Changing an antibody against an actinomycete redoxin domain, one variant at a time

The target is a redoxin domain-containing protein from Actinomycetes.

Target sequence: IRGLHCPVCRKQLSELDKRLTDLREAGVGRVVAVSMESAERSAQLVEQWHLDNLPVAHGLSEEAARDWGLHLSHAIKDGEPDVFNEPGMFVLDQDGTLFWSSVASMPFGRPAVDDLIAGLRFVQKHDYPARGAA

Starting antibody Fv, with a heavy chain (HC) and a light chain (LC), each numbered sequentially: VH: EVQLVQSGAEVKKPGASVKVSCKASGYTFKNFILYWVRQAPGQGLEWIGEIFPTFGAINFNEKFKSRATLTVDTSTSTAYLELSSLRSEDTAVYYCARDPEDSYWGQGTLVTVSS VL: DIQMTQSPSSLSASVGDRVTITCKASQNVYGLLAWFQQKPGKAPKGLIYSANKLQSGVPSRFSGSGSGTDFTLTISSLQPEDFATYYCQQYGGQHFTFGQGTKVEIK

Folding the sequences together gives this model.
């Protein structure tokens, strides 16, 4: 996620926080939100966004964000960090192998939570393999 | 074979710092989270925090956030826990562990804090 | 933090007995619950993950069940090597937490 400054991230994470049972039933293990935020700002984010169930990790490095293929942005307005990552979603297999990814250069155009859950249910029901590996 | 090998026992005075290492082998280090747990003598298990090696991202118990530092060196497949401002109640065996869903534990590192 | 409460704190049992240990979470952990065995002077050993899935190399006499906030570890026929302390752990919340432990002793 982009960080505390992002209302779209707040909306997405608030919905994910309420949908963990659905994700678990769709075969997902643990769901974690990750940002480049400091420990302090991440704690504020969890508190202000009322993320009572969804774990949030902080301290994603700029190097690691680029290695995962996330886009980075500089601040364009007050309240934004000097550098922060744009959104990405990664679903990993139990051995840590990438199964599903979605990377955006903008705060918009993320997978809808309902679509993610429906897709994961399809994957589970049909033993559907990872795609995009060619 | 997956192994987590920790550094040796430490004896420290109150106010000092300790850095415990955990060297991983037998798997792709960056693919799995590692977490740290401690166990005071005769007591239960207490979670300190976790690190995601491929992200460098951290999540830890708030009681340690001002004193604990979790790091990794992916070139050596080694995780580190540093705990500062040691107190006598920090005397414990410190364990590193891999994600509960594919569980492996280090042998433990006794850290003794005494004046 | 999610509090994990184990019952009983200790028990005495004989070889061949069926042993049941329970673990209650203060809130939903979404089935992200593990069970560990620890013998004196040793690191914990994983037995069960995701509430009911057996870790590789763990004997089938160990099983886990439960959902939501209530979970159970069952040893169907206790063996001499099973006398140990058992812990539950939730890994669904912001912070991982452990139950206080259950010591299984020879009768």
């Amino acid at each position: 996620i982009r960080g505390l400054h992002c209302p779209v991230c707040r909306k997405q994470l608030s919905e994910l926080d309420k949908r963990l049972t659905d994700l678990r039933e769709a075969g997902v293990g643990r769901v974690v939100a990750v940002s480049m935020e400091s420990a302090e700002r991440s704690a504020q984010l969890v508190e202000q966004w009322h993320l009572d169930n969804l774990p949030v990790a902080h301290g994603l490095s700029e190097e690691a964000a680029r290695d995962w293929g996330l886009h980075l942005s500089h601040a364009i307005k007050d309240g934004e960090p000097d550098v922060f990552n744009e959104p990405g979603m990664f679903v990993l297999d139990q051995d840590g192998t990438l199964f599903w990814s979605s990377v955006a250069s903008m705060p918009f155009g993320r997978p809808a939570v309902d679509d993610l859950i429906a897709g994961l249910r399809f994957v589970q029901k049909h033993d559907y393999p990872a795609r995009g590996a060619a | 074979e997956v192994q987590l090998v920790q550094s040796g026992a430490e004896v420290k005075k109150p106010g000092a710092s300790v850095k415990v290492s955990c060297k991983a082998s037998g798997y792709t280090f960056k693919n799995f989270i590692l977490y740290w747990v401690r166990q005071a003598p005769g007591q239960g298990l207490e979670w300190i925090g976790e690190i995601f090696p491929t992200f460098g991202a951290i999540n830890f118990n708030e009681k340690f956030k001002s004193r604990a530092t979790l790091t990794v060196d992916t070139s050596t497949s080694t995780a580190y826990l540093e705990l500062s401002s040691l107190r006598s109640e920090d005397t414990a065996v410190y364990y590193c562990a891999r994600d509960p869903e594919d569980s492996y534990w280090g042998q433990g590192t006794l850290v003794t804090v005494s004046s | 933090d999610i509090q994990m409460t184990q019952s009983p704190s200790s028990l005495s049992a004989s070889v061949g007995d069926r042993v049941t240990i329970t673990c209650k979470a203060s809130q939903n952990v979404y089935g992200l619950l593990a069970w560990f065995q620890q013998k004196p002077g040793k690191a914990p050993k994983g037995l069960i993950y995701s509430a009911n899935k057996l870790q590789s190399g763990v004997p089938s006499r160990f099983s886990g069940s439960g959902s939501g906030t209530d979970f159970t570890l069952t040893i169907s026929s206790l063996q001499p090597e099973d006398f140990a302390t058992y812990y539950c752990q939730q890994y669904g919340g912001q912070h991982f937490t452990f139950g206080q432990g259950t010591k299984v002793e020879i009768k």

Nobody measured binding here; every structure and every effect described below was computed by a structure prediction model.

The first variant carried two replacements, HC K30->T and LC Y30->Q. HC K30, in CDR-H1, had no steady contact with the target. LC Y30, in CDR-L1, packed against target L20 and N53, hydrogen bonded with N53, and made a backbone hydrogen bond to R24. When the pair was introduced into the starting design, predicted binding to the target was badly weakened. The model no longer settled on a dependable placement, so there were no new contacts to read. Losing the tyrosine's aromatic ring may have contributed, but the two changes were not separated. The starting design remained the current lead.

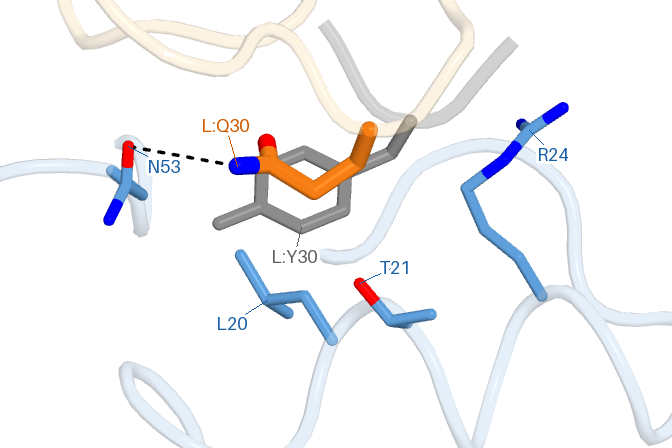
Close-up of LC Y30->Q, with the old side chain in gray, the new one in orange and target residues L20, T21, R24 and N53 in blue. These views use one predicted model apiece and draw its polar contacts as dashes; the text goes by what most predictions agree on, which may be fewer bonds.

Next came HC F55->L with HC D102->N. F55, in CDR-H2, packed on target L60 and W68, while D102, in CDR-H3, touched nothing steadily. The sequence containing both replacements was predicted to bind the target more tightly, and it became the current lead. L55 still packed on L60 and W68, reached V34 as well, and paired backbone to backbone with S61. N102 came only lightly near Q94, and HC T54 lost a hydrogen bond to W68. Leucine's smaller nonpolar side chain may suit this greasy patch better, though N102 could share the credit.

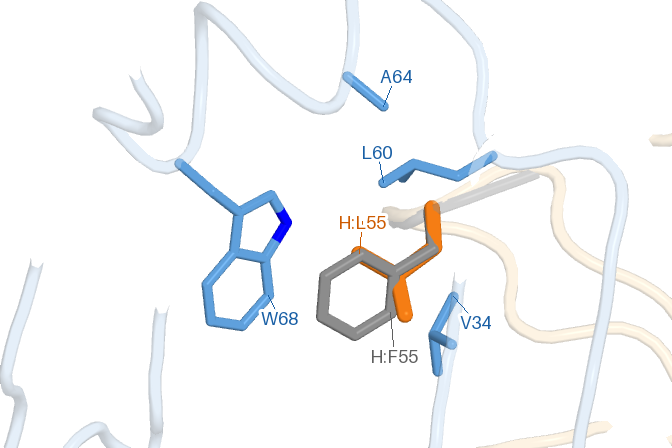
Close-up of HC F55->L with target residues V34, L60, A64 and W68.

The third variant combined HC F52->V with LC G93->N. F52, in CDR-H2, packed on target V32 and A57; G93, in CDR-L3, made slight contact with R30 and P55. Once these were introduced, the binder was expected to become a far weaker one, and the lead stood. The predicted complex lost its defined arrangement. Valine is smaller than phenylalanine and may have filled the V32 and A57 surface poorly, but the added asparagine is an equally open suspect.

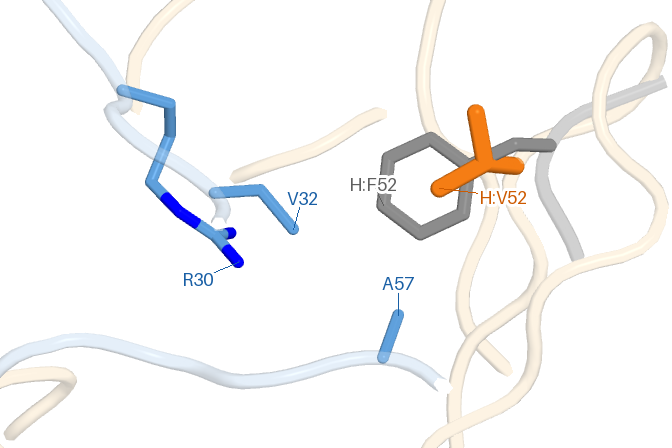
Close-up of HC F52->V with target residues R30, V32 and A57.

HC N31->K and LC Y30->H were then tried together. N31, in CDR-H1, packed on target G96, and its side chain hydrogen bonded to the backbone of D95. LC Y30 packed on L20, T21 and N53, with its hydrogen bonds to R24 and N53 in place. With both engineered in, the target was predicted to find the binder an essentially unchanged partner, so neither was carried forward. K31 kept G96 and hydrogen bonded with T97. H30 gave up N53 but kept L20 and the backbone bond to R24, and hydrogen bonded with T21. Gains and losses may simply have offset each other.

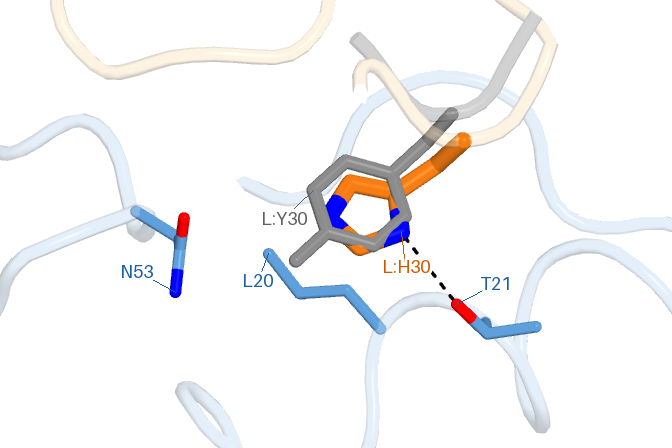
Close-up of LC Y30->H with target residues L20, T21 and N53.

HC E50->Q and LC Q27->H followed. E50, in CDR-H2, formed a salt bridge with target R30; Q27, in CDR-L1, lightly touched D52 and N53. Predicted engagement of the target by this variant waned sharply, and the lead was kept. No reliable pose emerged. Glutamine is close to glutamate in size but has no charge, so losing the partner for R30 is a plausible cause, with the histidine's share unknown.

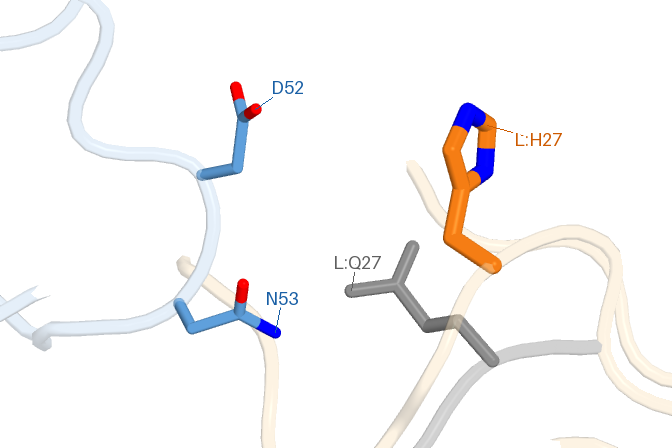
Close-up of LC Q27->H with target residues D52 and N53.

HC N31->K was then tested alone, replacing the same contacts with D95 and G96. When it was introduced into the current lead, predicted binding was left essentially unchanged, and N31 stayed. K31 still hydrogen bonded to the backbone of D95 but no longer packed on G96. LC Q94 moved its hydrogen bond from the backbone of V56 to that of L51, and LC Y91 lost its backbone bond to R30. Either polar side chain seems able to serve at this position.

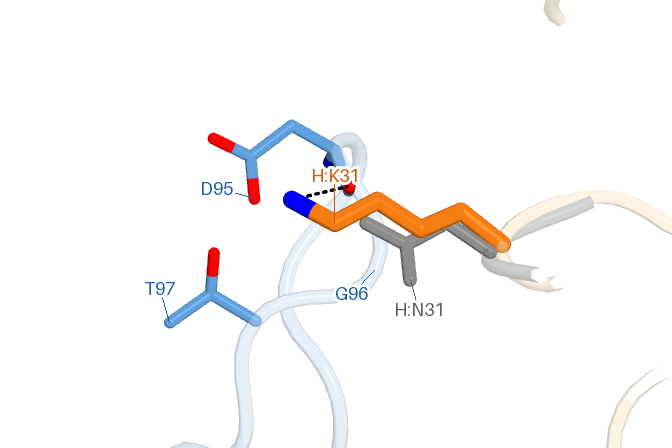
Close-up of HC N31->K with target residues D95, G96 and T97.

Four replacements came next: HC L55->P, LC Y30->F, LC Y91->M and LC F96->L. L55 packed on target V34, L60 and W68 and paired with the backbone of S61. Y30 held L20, T21, R24 and N53, the backbone of Y91 hydrogen bonded to R30, and F96 packed on R30. The sequence containing all four was predicted to bind the target far more loosely, and none was kept. The modelled complex had no trustworthy interface. Proline lacks the backbone hydrogen that a pairing such as the one at S61 may need, but with four changes at once the blame cannot be assigned.

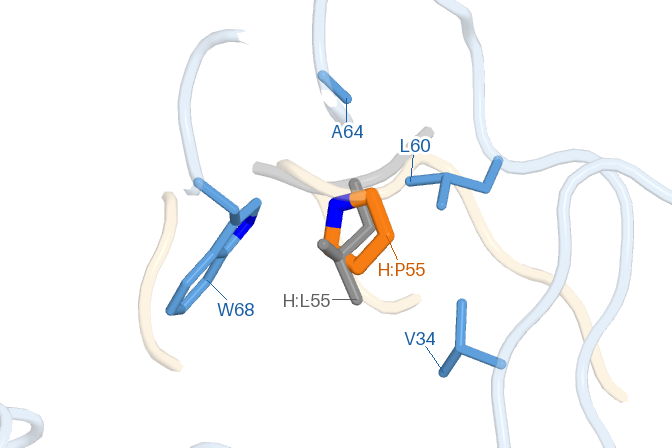
Close-up of HC L55->P with target residues V34, L60, A64 and W68.

HC I33->E changed a CDR-H1 residue that only grazed target R30. Once it was introduced, the binder was predicted to be neither tighter nor weaker, and I33 was retained. E33 did form a salt bridge with R30. Since HC E50 already paired with that arginine, a second negative charge may have added little.

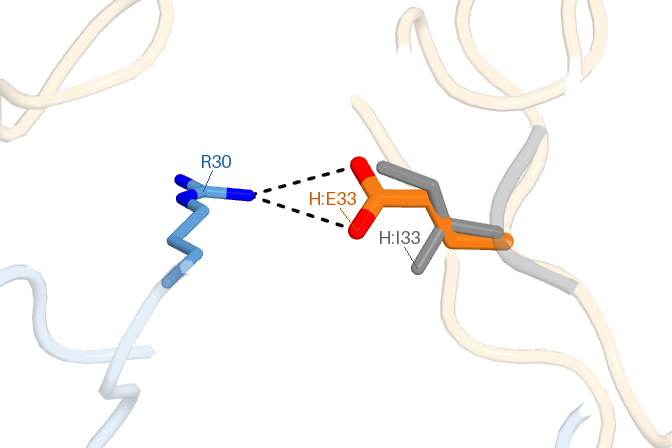
Close-up of HC I33->E with target residue R30.

HC N59->G was joined by LC S50->N. N59, in CDR-H2, packed on target A57, and S50, in CDR-L2, lightly touched R24. With these engineered in, the target was predicted to find the binder a looser partner, and the lead did not change. G59 had no steady contact, while N50 touched R24 no more than before. HC F52 left V32 and A57 for W68 and L92. Glycine has no side chain to cover A57, which may explain the loss.

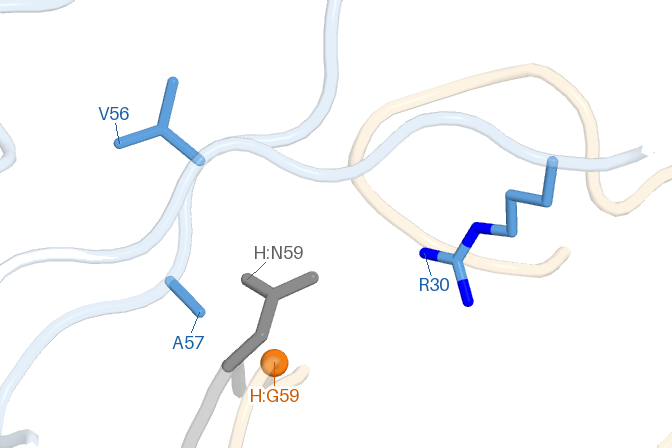
Close-up of HC N59->G with target residues R30, V56 and A57.

Another set of four was HC T54->S, HC D99->S, LC Y30->H and LC F96->Q. T54 packed on target W68, D99 touched nothing steadily, Y30 held L20, T21, R24 and N53, and F96 packed on R30. Predicted engagement of the target by this variant intensified, and all four were carried forward. S54 kept W68 and added a backbone hydrogen bond to it. H30 packed on L20, bonded with T21 and kept its backbone bond to R24, S99 stayed free of the target, and Q96 only skimmed R30. The backbone of HC E101 also gained a bond to Q94. Greater polarity may have helped, but no single change can claim the gain.

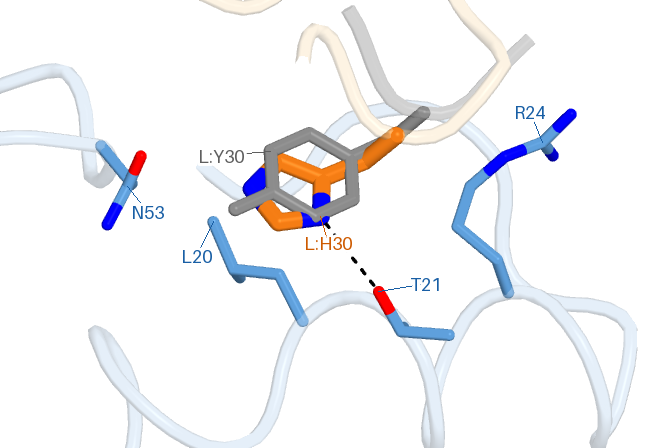
Close-up of LC Y30->H with target residues L20, T21, R24 and N53.

Two neighbors in CDR-H3 were changed next, HC E101->G and HC N102->D. The backbone of E101 hydrogen bonded to target Q94, and the side chain of N102 bonded to the backbone of Q94. When both were introduced into the current lead, predicted binding was severely weakened, and they were dropped. Neither new residue held the target steadily. Losing both links to Q94 may have mattered, though the pair hides each one's share.

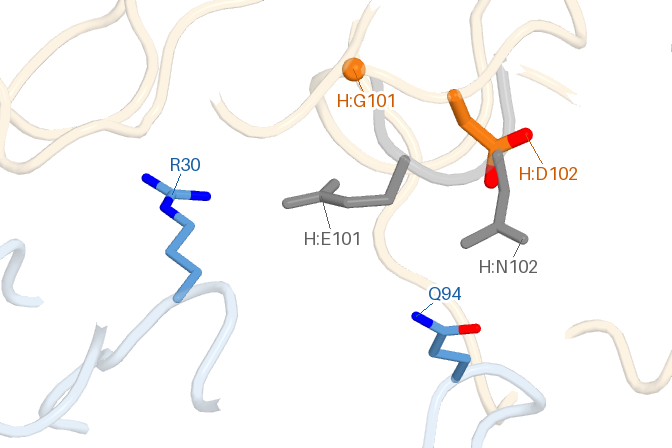
Close-up of HC E101->G and HC N102->D with target residues R30 and Q94.

HC N59->D then stood alone, again replacing a residue packed on target A57. The sequence containing it was predicted to bind the target much more loosely, and N59 remained. D59 merely brushed V56, F52 lost V32 and A57, and N31 lost its bond to D95. A negative charge beside nonpolar A57 is a likely misfit.

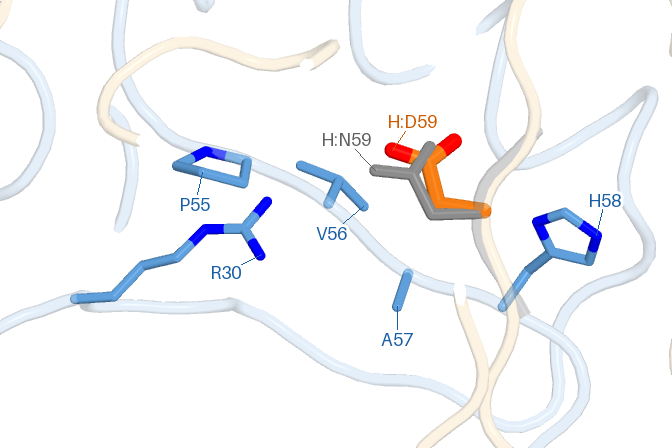
Close-up of HC N59->D with target residues R30, P55, V56, A57 and H58.

LC Y49->H altered a framework residue that lightly touched target Q94. Once it was introduced, the binder was predicted to become neither tighter nor weaker, and the lead kept Y49. H49 made no steady contact, and the HC E101 and N102 bonds to Q94 disappeared as well. The contacts do not explain why so little changed.

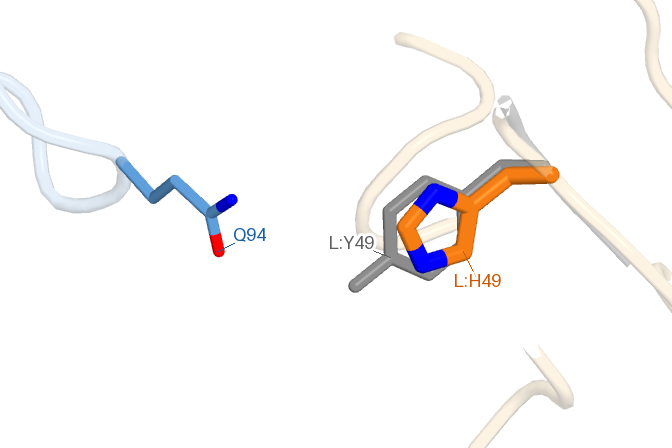
Close-up of LC Y49->H with target residue Q94.

HC N102->D returned, now with LC Q94->L. N102 bonded to the backbone of target Q94; LC Q94, in CDR-L3, packed on P55 and bonded to the backbone of V56. With both engineered in, the target was predicted to find the binder a far looser partner, so the lead held. D102 had no steady contact, and L94 packed on V46 and D52 instead. Leucine's side chain cannot hydrogen bond, which may have cost the link to V56, but D102 may be equally responsible.

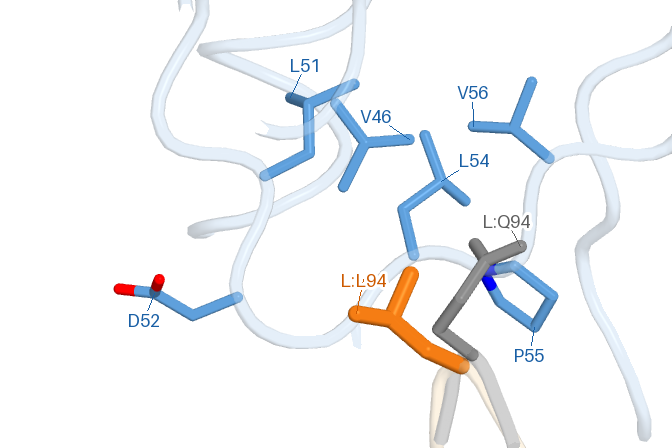
Close-up of LC Q94->L with target residues V46, L51, D52, L54, P55 and V56.

HC E101->K was a single replacement at the residue whose backbone bonded to target Q94. Predicted engagement of the target by this variant waned, and E101 was kept. K101 still hydrogen bonded with Q94 and packed on it, but N102 lost its own bond there. Reversing the charge from negative to positive may be unfavorable here.

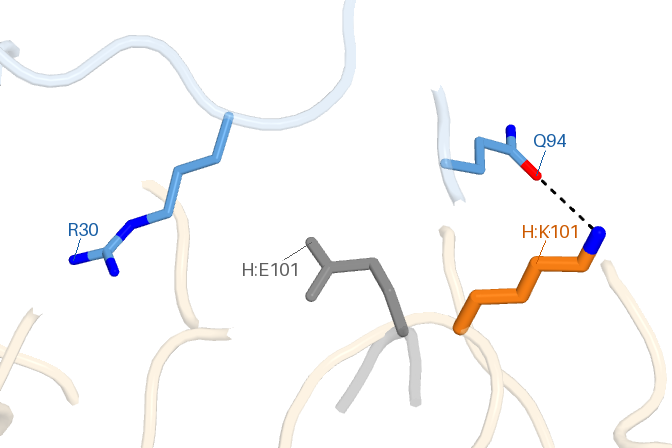
Close-up of HC E101->K with target residues R30 and Q94.

HC S54->T was paired with LC Y49->K. S54 packed on target W68 and made a backbone bond to it; Y49 lightly touched Q94. When the two were introduced into the current lead, predicted binding was greatly weakened, and both were set aside. T54 kept both contacts with W68, K49 had no steady contact, and E101 lost its bond to Q94. These contacts do not account for so large a drop.

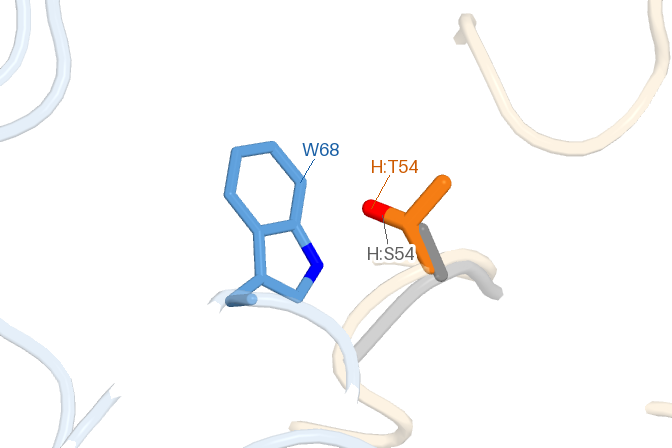
Close-up of HC S54->T with target residue W68.

LC S50->E changed the CDR-L2 residue that lightly touched target R24. The sequence containing it was predicted to bind the target more tightly, and it became the current lead. E50 packed on R24 and formed a salt bridge with it. Opposite charges offer a simple explanation, and no other replacement shared the credit.

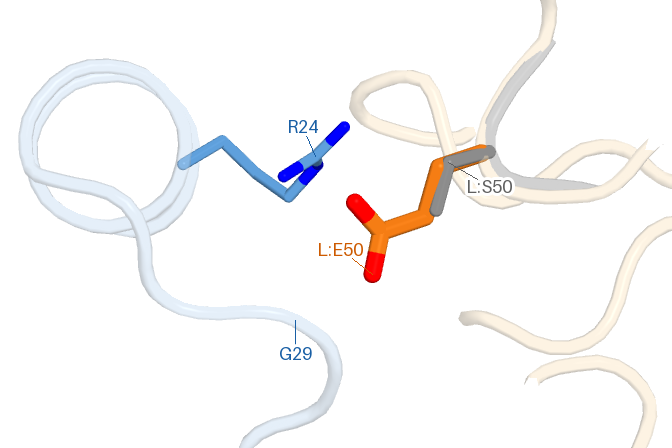
Close-up of LC S50->E with target residues R24 and G29.

That variant was the best overall, predicted to be far better than the starting design. It combined HC T54->S, F55->L, D99->S and D102->N with LC Y30->H, S50->E and F96->Q.

Final antibody Fv: VH: EVQLVQSGAEVKKPGASVKVSCKASGYTFKNFILYWVRQAPGQGLEWIGEIFPSLGAINFNEKFKSRATLTVDTSTSTAYLELSSLRSEDTAVYYCARSPENSYWGQGTLVTVSS VL: DIQMTQSPSSLSASVGDRVTITCKASQNVHGLLAWFQQKPGKAPKGLIYEANKLQSGVPSRFSGSGSGTDFTLTISSLQPEDFATYYCQQYGGQHQTFGQGTKVEIK

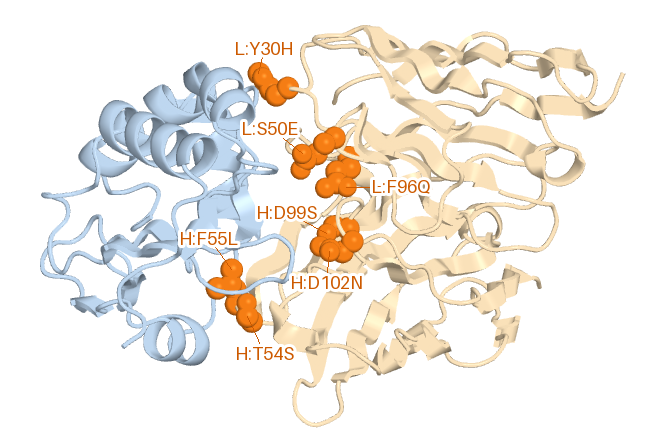
The whole final complex, with the target in pale blue, the binder in pale orange and the side chains that differ from the start as orange spheres.

Taken together, the predictions favor a binder that meets this target's two arginines with negative charge. LC E50 opposite R24 is the clearest case, because it was tested alone. HC E50 opposite R30 looks similarly useful, though its only replacement came with another change, and a second acid near R30 at HC 33 added nothing.

In CDR-H2, they favor nonpolar side chains against the target's nonpolar surface: leucine at HC 55 for V34, L60 and W68, and phenylalanine at HC 52 for V32 and A57. Both lessons rest on combined changes. HC 59 is best left as asparagine, since aspartate alone did badly and glycine did poorly in a pair. Serine at HC 54 belongs to the best design, but its advantage over threonine is unproven.

Polar side chains suit the loops. LC Q94 can reach the backbone near P55 and V56, and HC N102 can reach Q94; leucine and aspartate there appeared only in poor combinations. HC E101 should not become lysine, and glycine is doubtful. At LC 30, histidine looks serviceable, while glutamine and phenylalanine were seen only in failed sets. HC 31 accepts asparagine or lysine, and LC 49 tolerates histidine, so these are less promising places to seek gains. Above all, the predictions advise against giving up a charge partner for an arginine, or placing a charge against A57.